# Residue replacements in a minibinder for a halobacterial Nudix protein

The target was a Nudix hydrolase domain-containing protein from Halobacteria.

Target sequence: MHPQRATYVKKACAYITRNGSELLVFEGPGHDGLQIPKGTVEPGEQPRVAVQREAVEESGLASFKGLQHIATDVWNRRESPPKRYVRSFYHLPVHEPRDHWVHTVTGTGEERGAEFEFSWLDLPTDATFALDLDDYVHSLTRPAEATTAGDVAAD

Starting binder sequence: DEDNTVFVTSDGVIVDENGNVLMDAEELIELDEEDFDDFFDENFDGSLNFRGVTTDDPEEMRERLREFIRELRERRRQ

Predicted structure:
Amino acid sequence: MHPQRATYVKKACAYITRNGSELLVFEGPGHDGLQIPKGTVEPGEQPRVAVQREAVEESGLASFKGLQHIATDVWNRRESPPKRYVRSFYHLPVHEPRDHWVHTVTGTGEERGAEFEFSWLDLPTDATFALDLDDYVHSLTRPAEATTAGDVAAD
Amino acid sequence: DEDNTVFVTSDGVIVDENGNVLMDAEELIELDEEDFDDFFDENFDGSLNFRGVTTDDPEEMRERLREFIRELRERRRQ
Repeated sequence: MHPQRATYVKKACAYITRNGSELLVFEGPGHDGLQIPKGTVEPGEQPRVAVQREAVEESGLASFKGLQHIATDVWNRRESPPKRYVRSFYHLPVHEPRDHWVHTVTGTGEERGAEFEFSWLDLPTDATFALDLDDYVHSLTRPAEATTAGDVAAD
Repeated sequence: DEDNTVFVTSDGVIVDENGNVLMDAEELIELDEEDFDDFFDENFDGSLNFRGVTTDDPEEMRERLREFIRELRERRRQ
């Protein structure tokens, strides 16, 4: 019997922003804290394609002004049996004048038919996110040098 | 260039830009030198992203990966 590699599930996660300073978030059933659009990358699908599909399905947004890879990591889902997620985070700037809306999730996933309530969160933030979804939010505040020691890009 | 970026996670999982796992920590710590060289040559022909820092210098990539494997082996003893 060969030792088996752990099971990995590919997830695509969307940091959708407007005006360079606001992050699209929602609250949904099952988790304490803010969430972002995310979902499982389908077999044969690239993560950059999956993130756009999930963003449309979960938020109802139709188009984005760009797509930039932010980070890829492995996140351990603390459940039984344990699962490991290969998470790919993307930045998707958008033009969206609505400050709040409710969208009924489309597609074929487990959350189909759920109602997600969307709003905008000013960056930078100390808000509580579910599932460590805020792990790379700090990369969205002001360009690459925003994290230099002793300097905060809030001005 | 960025098409061949390989990501190394803090847990010792090596993934390509499409999220495919190339090797995990248990496999990494078992590599002998010949298998390490083969794995490196086959997969690290572009860039390495390690904890957010990207490099494309093959000697630097190899050195960082070897050092990381030593670190993983130390962690397993704890």

All structures and outcomes described here were predicted by computation, and none was tested in the laboratory.

## Step 1: V21I and L22I

Two adjacent binder loop residues became isoleucine. Val21 had rested against target Arg5 and Tyr8, with a backbone hydrogen bond to Arg5, which Leu22 only grazed. The modelled interaction got weaker. The variant could not be placed reliably, and the two effects could not be separated.

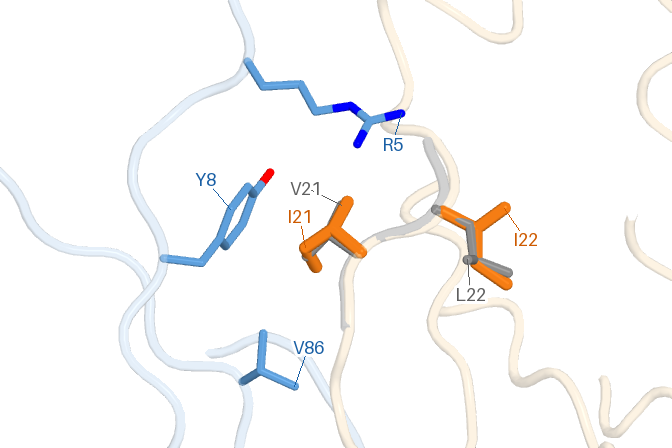
V21I and L22I near target Arg5, Tyr8 and Val86, with old side chains gray, new ones orange and target residues blue. Only one of the repeated predictions is pictured each time, with dashes for its possible hydrogen bonds; a bond that most other predictions lack is treated as absent in the text.

## Step 2: L22F

Leu22 of the starting binder, in marginal contact with target Arg5, was replaced alone by phenylalanine. Predicted binding was reduced. No dependable binding mode emerged; the loop may have accommodated a rigid ring less well than leucine.

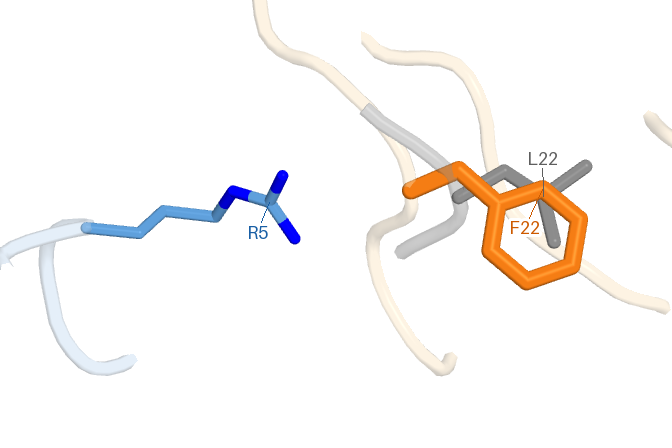
L22F beside target Arg5.

## Step 3: N18E and V21W

Glutamate replaced binder loop residue Asn18, which brushed target Lys10, Gln46 and Pro47, and tryptophan replaced Val21, which lay against target Arg5 and Tyr8. A large predicted loss followed, leaving the binder's placement uncertain. Tryptophan may have crowded the site, although glutamate could also have been responsible.

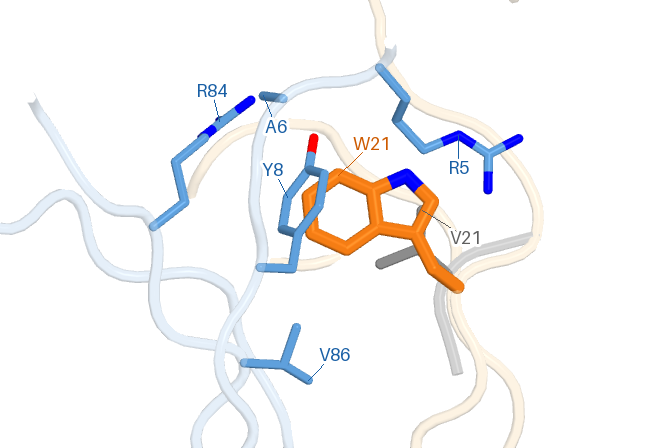
V21W overlaid on the earlier pose, near target Arg5, Tyr8, Arg84 and Val86.

## Step 4: G19L

Leucine replaced Gly19, a binder loop residue that scarcely reached target Lys10 and Val86. Predicted binding was improved, making this the best design so far. Leu19 nestled against target Lys10, Pro47, Val86 and Ser88, probably burying a largely nonpolar patch, including the lysine's hydrocarbon stem, that glycine had left uncovered.

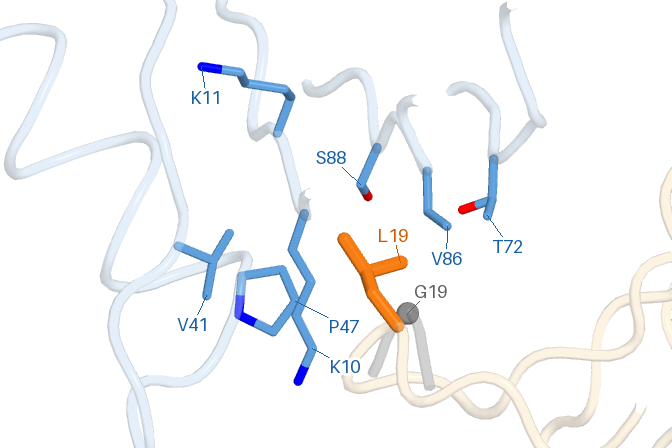
G19L among target Lys10, Pro47, Val86 and Ser88.

## Step 5: T9P and L19G

Thr9, which met target Asp73 and Val74 from the binder's first strand, became proline, while Leu19 reverted to glycine at the patch around target Val86. The modelled interaction got much weaker. Pro9 retained only Asp73, Gly19 hardly reached the patch, and binder Val15 lost its contact with Val86. Removing leucine probably contributed, and proline, lacking a backbone amide hydrogen, may have disturbed the strand.

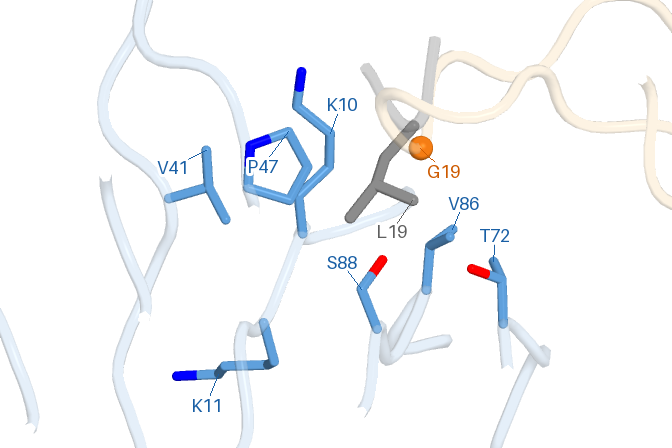
L19G with target Lys10, Pro47, Val86 and Ser88.

## Step 6: E17W and N49H

Binder loop residue Glu17, which skimmed target Pro47, became tryptophan, and Asn49, a third-strand residue with no persistent target contact, became histidine. The pair gave a predicted gain and joined Leu19 in the best design so far. Trp17 lay against target His69, whereas His49 found no regular partner. Packing between the rings was the likelier cause, though neither replacement was tested alone.

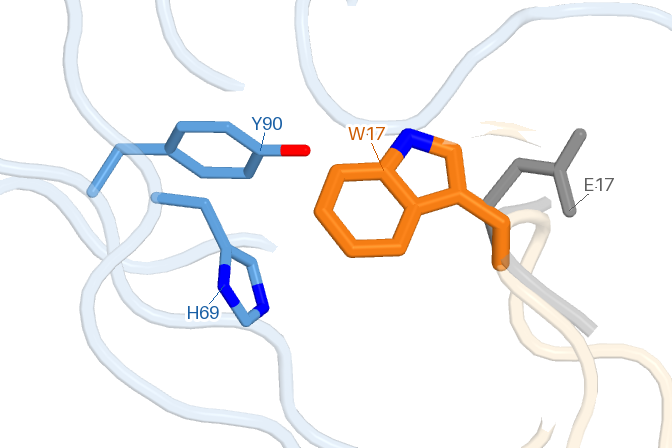
E17W with target His69 and Tyr90.

## Step 7: N18V and E26D

Valine replaced binder Asn18, which now touched target Pro47 and formed a backbone hydrogen bond to Lys10. In the binder's first helix, aspartate replaced Glu26, which glanced off target His2. Together they were predicted to diminish binding sharply. Without a trustworthy complex, contacts could not explain why.

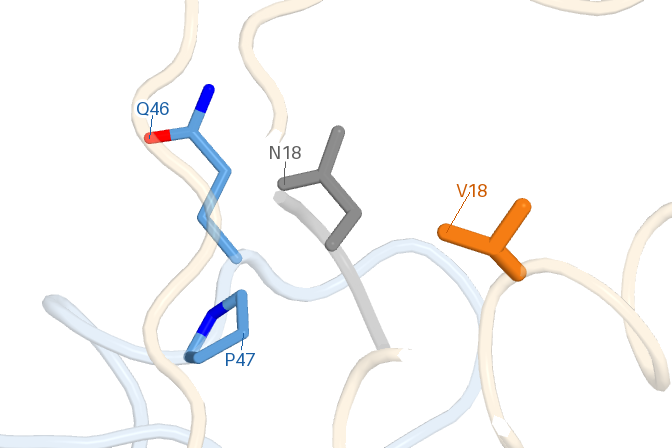
N18V superimposed on the earlier pose, beside target Gln46 and Pro47.

## Step 8: T9D and E30Q

Binder Thr9, lying against target Asp73 and Val74, became aspartate, and Glu30, a first-helix residue without a lasting target contact, became glutamine. Predicted binding was greatly reduced, and the binder's position was unresolved. Repulsion between the new carboxylate and target Asp73 was plausible, but T9D was not isolated.

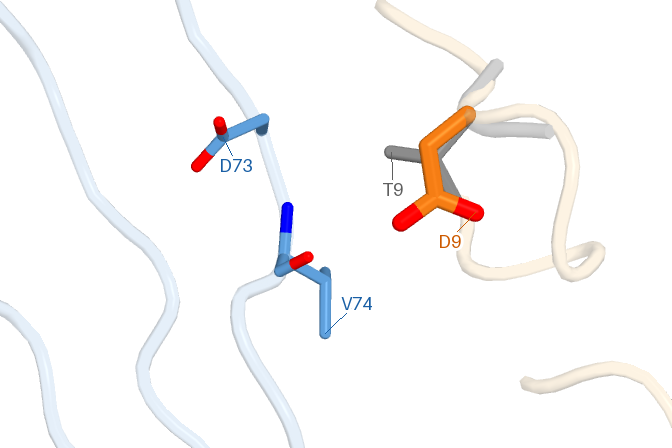
T9D overlaid on the earlier pose, with target Asp73 and Val74.

## Step 9: N18G

Glycine replaced binder Asn18, removing the side chain at a position that contacted target Lys10 and Pro47. Predicted binding was essentially unchanged, and Asn18 was retained. Gly18 made only faint contact with both residues, suggesting that the asparagine side chain supplied little direct grip.

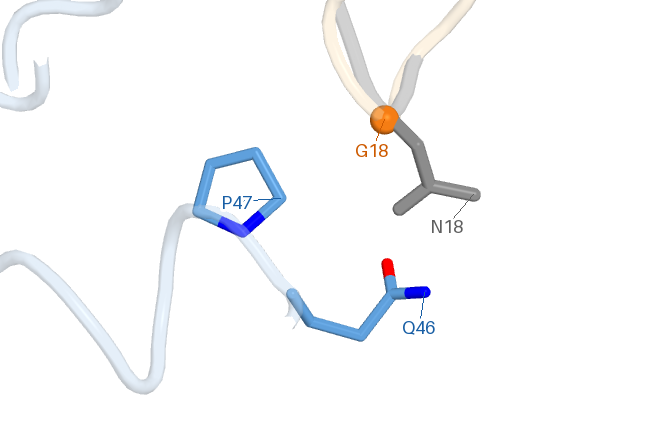
N18G near target Gln46 and Pro47.

## Step 10: N18V

Binder Asn18, with its backbone bond to target Lys10 and its contact with Pro47, became valine as the sole replacement. The predicted loss was large, enough to account for step 7 without E26D. No reliable complex was obtained. Since glycine was tolerated, the loop probably needed a backbone conformation accessible to asparagine and glycine but unfavorable for β-branched valine.

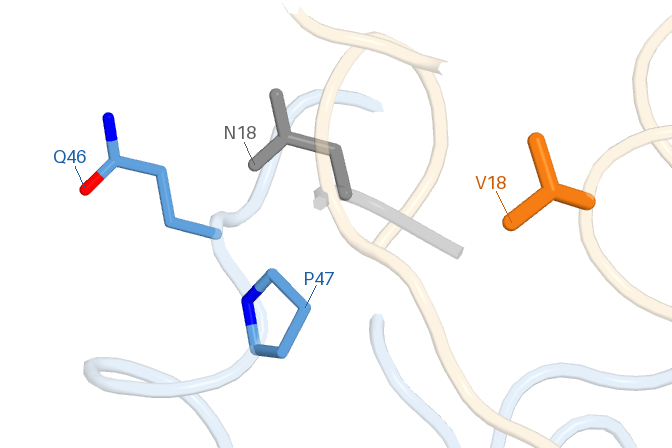
N18V placed on the earlier pose, next to target Gln46 and Pro47.

## Step 11: E27D

Glu27, in the binder's first helix, formed a salt bridge with target Arg5 and was shortened to aspartate. The modelled interaction stayed about as strong, and the replacement was not kept. The bridge disappeared, as did binder Val21's contacts with Arg5, implying that these interactions added little.

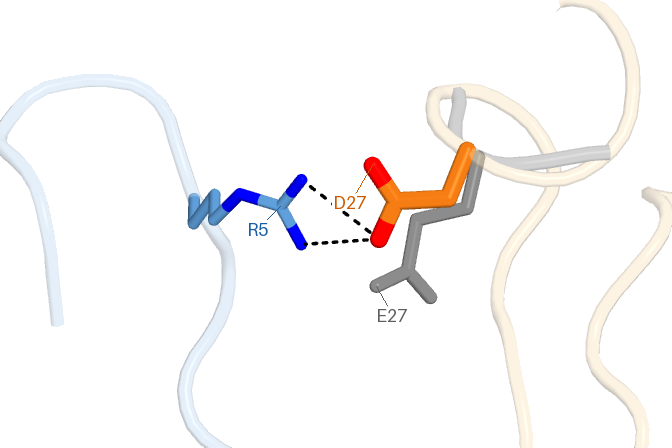
E27D and target Arg5, with the old binder overlaid on the new pose.

## Step 12: T9H and N20Y

Histidine replaced binder Thr9 beside target Asp73 and Val74, and tyrosine replaced loop residue Asn20, which hydrogen-bonded to target Lys10. The combination was predicted to weaken binding severely. The binding geometry was uncertain; either ring might have been too large for a site previously holding a small polar residue.

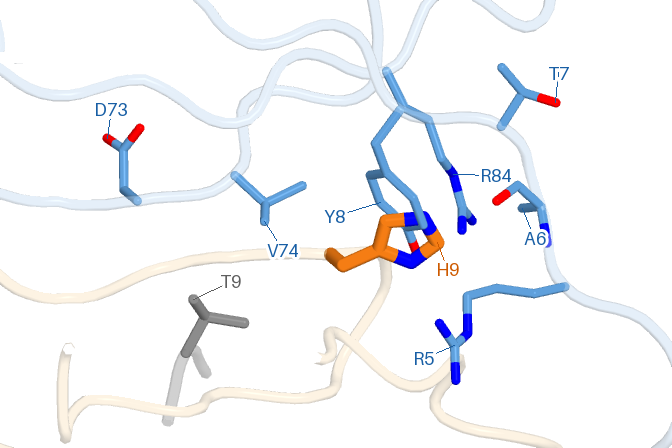
T9H superimposed on the earlier pose, with target residues including Tyr8, Asp73 and Val74.

## Step 13: L22D

Binder Leu22, by now linked to target Arg5 through a backbone hydrogen bond, became aspartate. Predicted binding was much reduced despite the nearby positive charge, and no convincing placement was found. Because phenylalanine had also fared poorly, leucine's particular shape and nonpolar character may have supported the binder's loop.

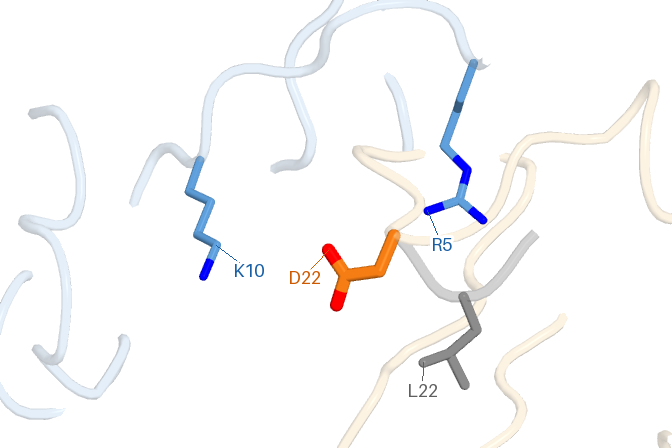
L22D overlaid on the earlier pose, near target Arg5 and Lys10.

## Step 14: N4R and N18D

Arginine replaced Asn4, a binder loop residue with no consistent target partner, and aspartate replaced Asn18, which contacted target Lys10 and Pro47. The modelled interaction got stronger, and both entered the best design so far. Asp18 preserved the backbone bond and packing, while Arg4 remained unengaged. Binder Thr9 and Val21 stopped packing against target Asp73 and Arg5, respectively. These contacts did not explain the gain. Aspartate may have suited the loop's conformation while attracting Lys10, but its share was not isolated.

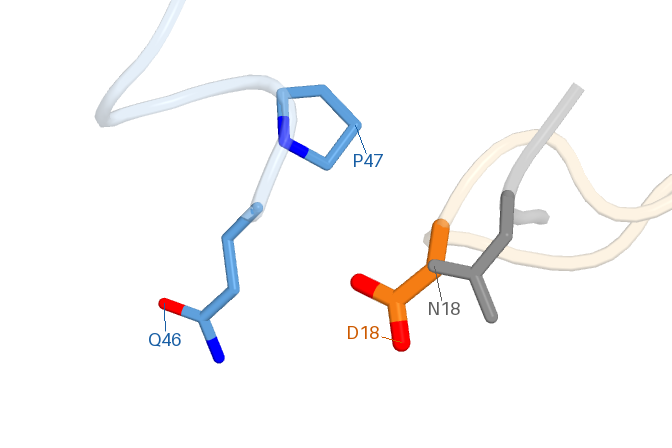
N18D beside target Gln46 and Pro47.

## Step 15: D11T and L19G

Binder loop residue Asp11, then salt-bridged to target Arg84, became threonine, and Leu19, covering target Lys10, Pro47, Val86 and Ser88, became glycine. The result was a large predicted loss. Thr11 had no stable partner, and Gly19 merely skirted the patch. The binder shifted, gaining contacts with target Arg5 and His2 while its Asp18 parted from target Pro47. Losing the bridge, the leucine packing or both was the likely cause.

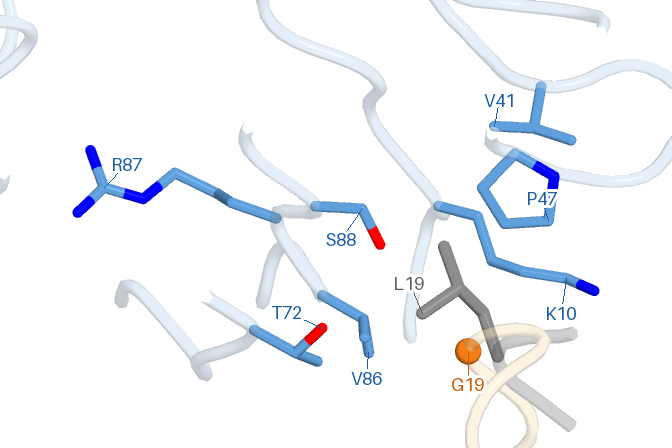
L19G amid target Lys10, Pro47, Val86 and Ser88.

## Step 16: N20D

Aspartate replaced binder Asn20, a hydrogen-bond partner of target Lys10. This was predicted to diminish binding and was not carried forward. Asp20 formed a salt bridge with Lys10, binder Glu2 reached target His69 and Tyr90, and binder Thr9 regained target Asp73. However, binder Trp17 and Asp18 lost their packing against target His69 and Pro47, respectively, which may have outweighed the additions.

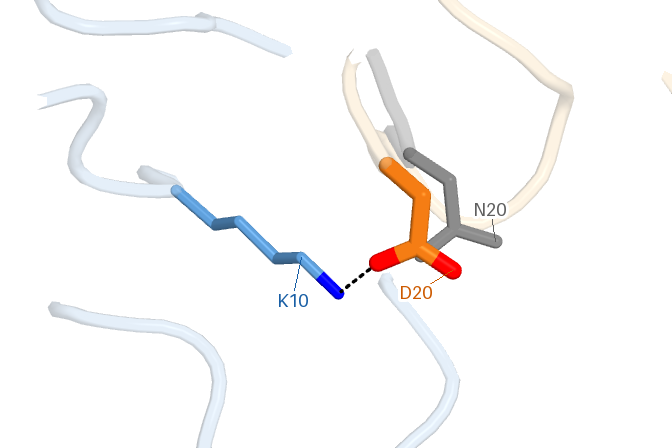
N20D with target Lys10.

## The resulting design and the target's preferences

The best design overall came from step 14 and carried N4R, E17W, N18D, G19L and N49H. Its interface was modelled with confidence, and its predicted binding was far stronger than at the start.

Final binder sequence: DEDRTVFVTSDGVIVDWDLNVLMDAEELIELDEEDFDDFFDENFDGSLHFRGVTTDDPEEMRERLREFIRELRERRRQ

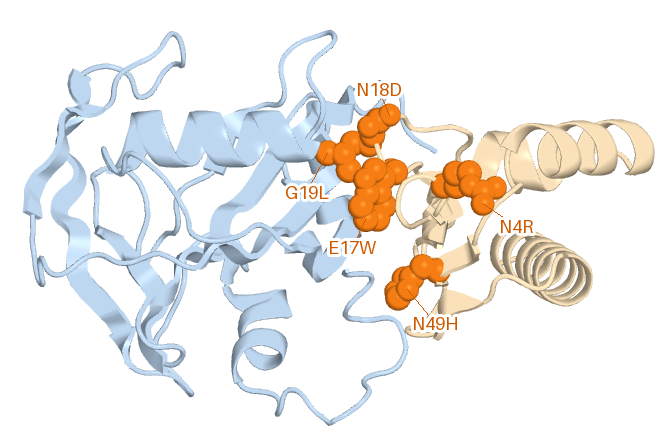
The final complex, with the target pale blue, the binder pale orange and side chains differing from the start as orange spheres.

The predictions favored a largely nonpolar strand surface on the binder: Phe7 against target His69 and Thr72, Thr9 against Val74, Val13 against Tyr8 and Val74, and Val15 against Val86. In the binder's loop, the clearest preference was for leucine at 19, covering target Lys10, Pro47, Val86 and Ser88. Neutral Asn20 was preferred to aspartate beside target Lys10, and Leu22 was best left in place. Paired replacements gave more tentative support to tryptophan at 17 against target His69, aspartate at 18 near Lys10, an acid at 11 for Arg84, and compact valine at 21 against Tyr8.

The predictions disfavored valine at binder position 18 and phenylalanine or aspartate at 22. Less certainly, they argued against proline, aspartate or histidine at 9 and bulky rings at 20 or 21. Overall, they favored filling nonpolar space while preserving loop shape over adding a salt bridge.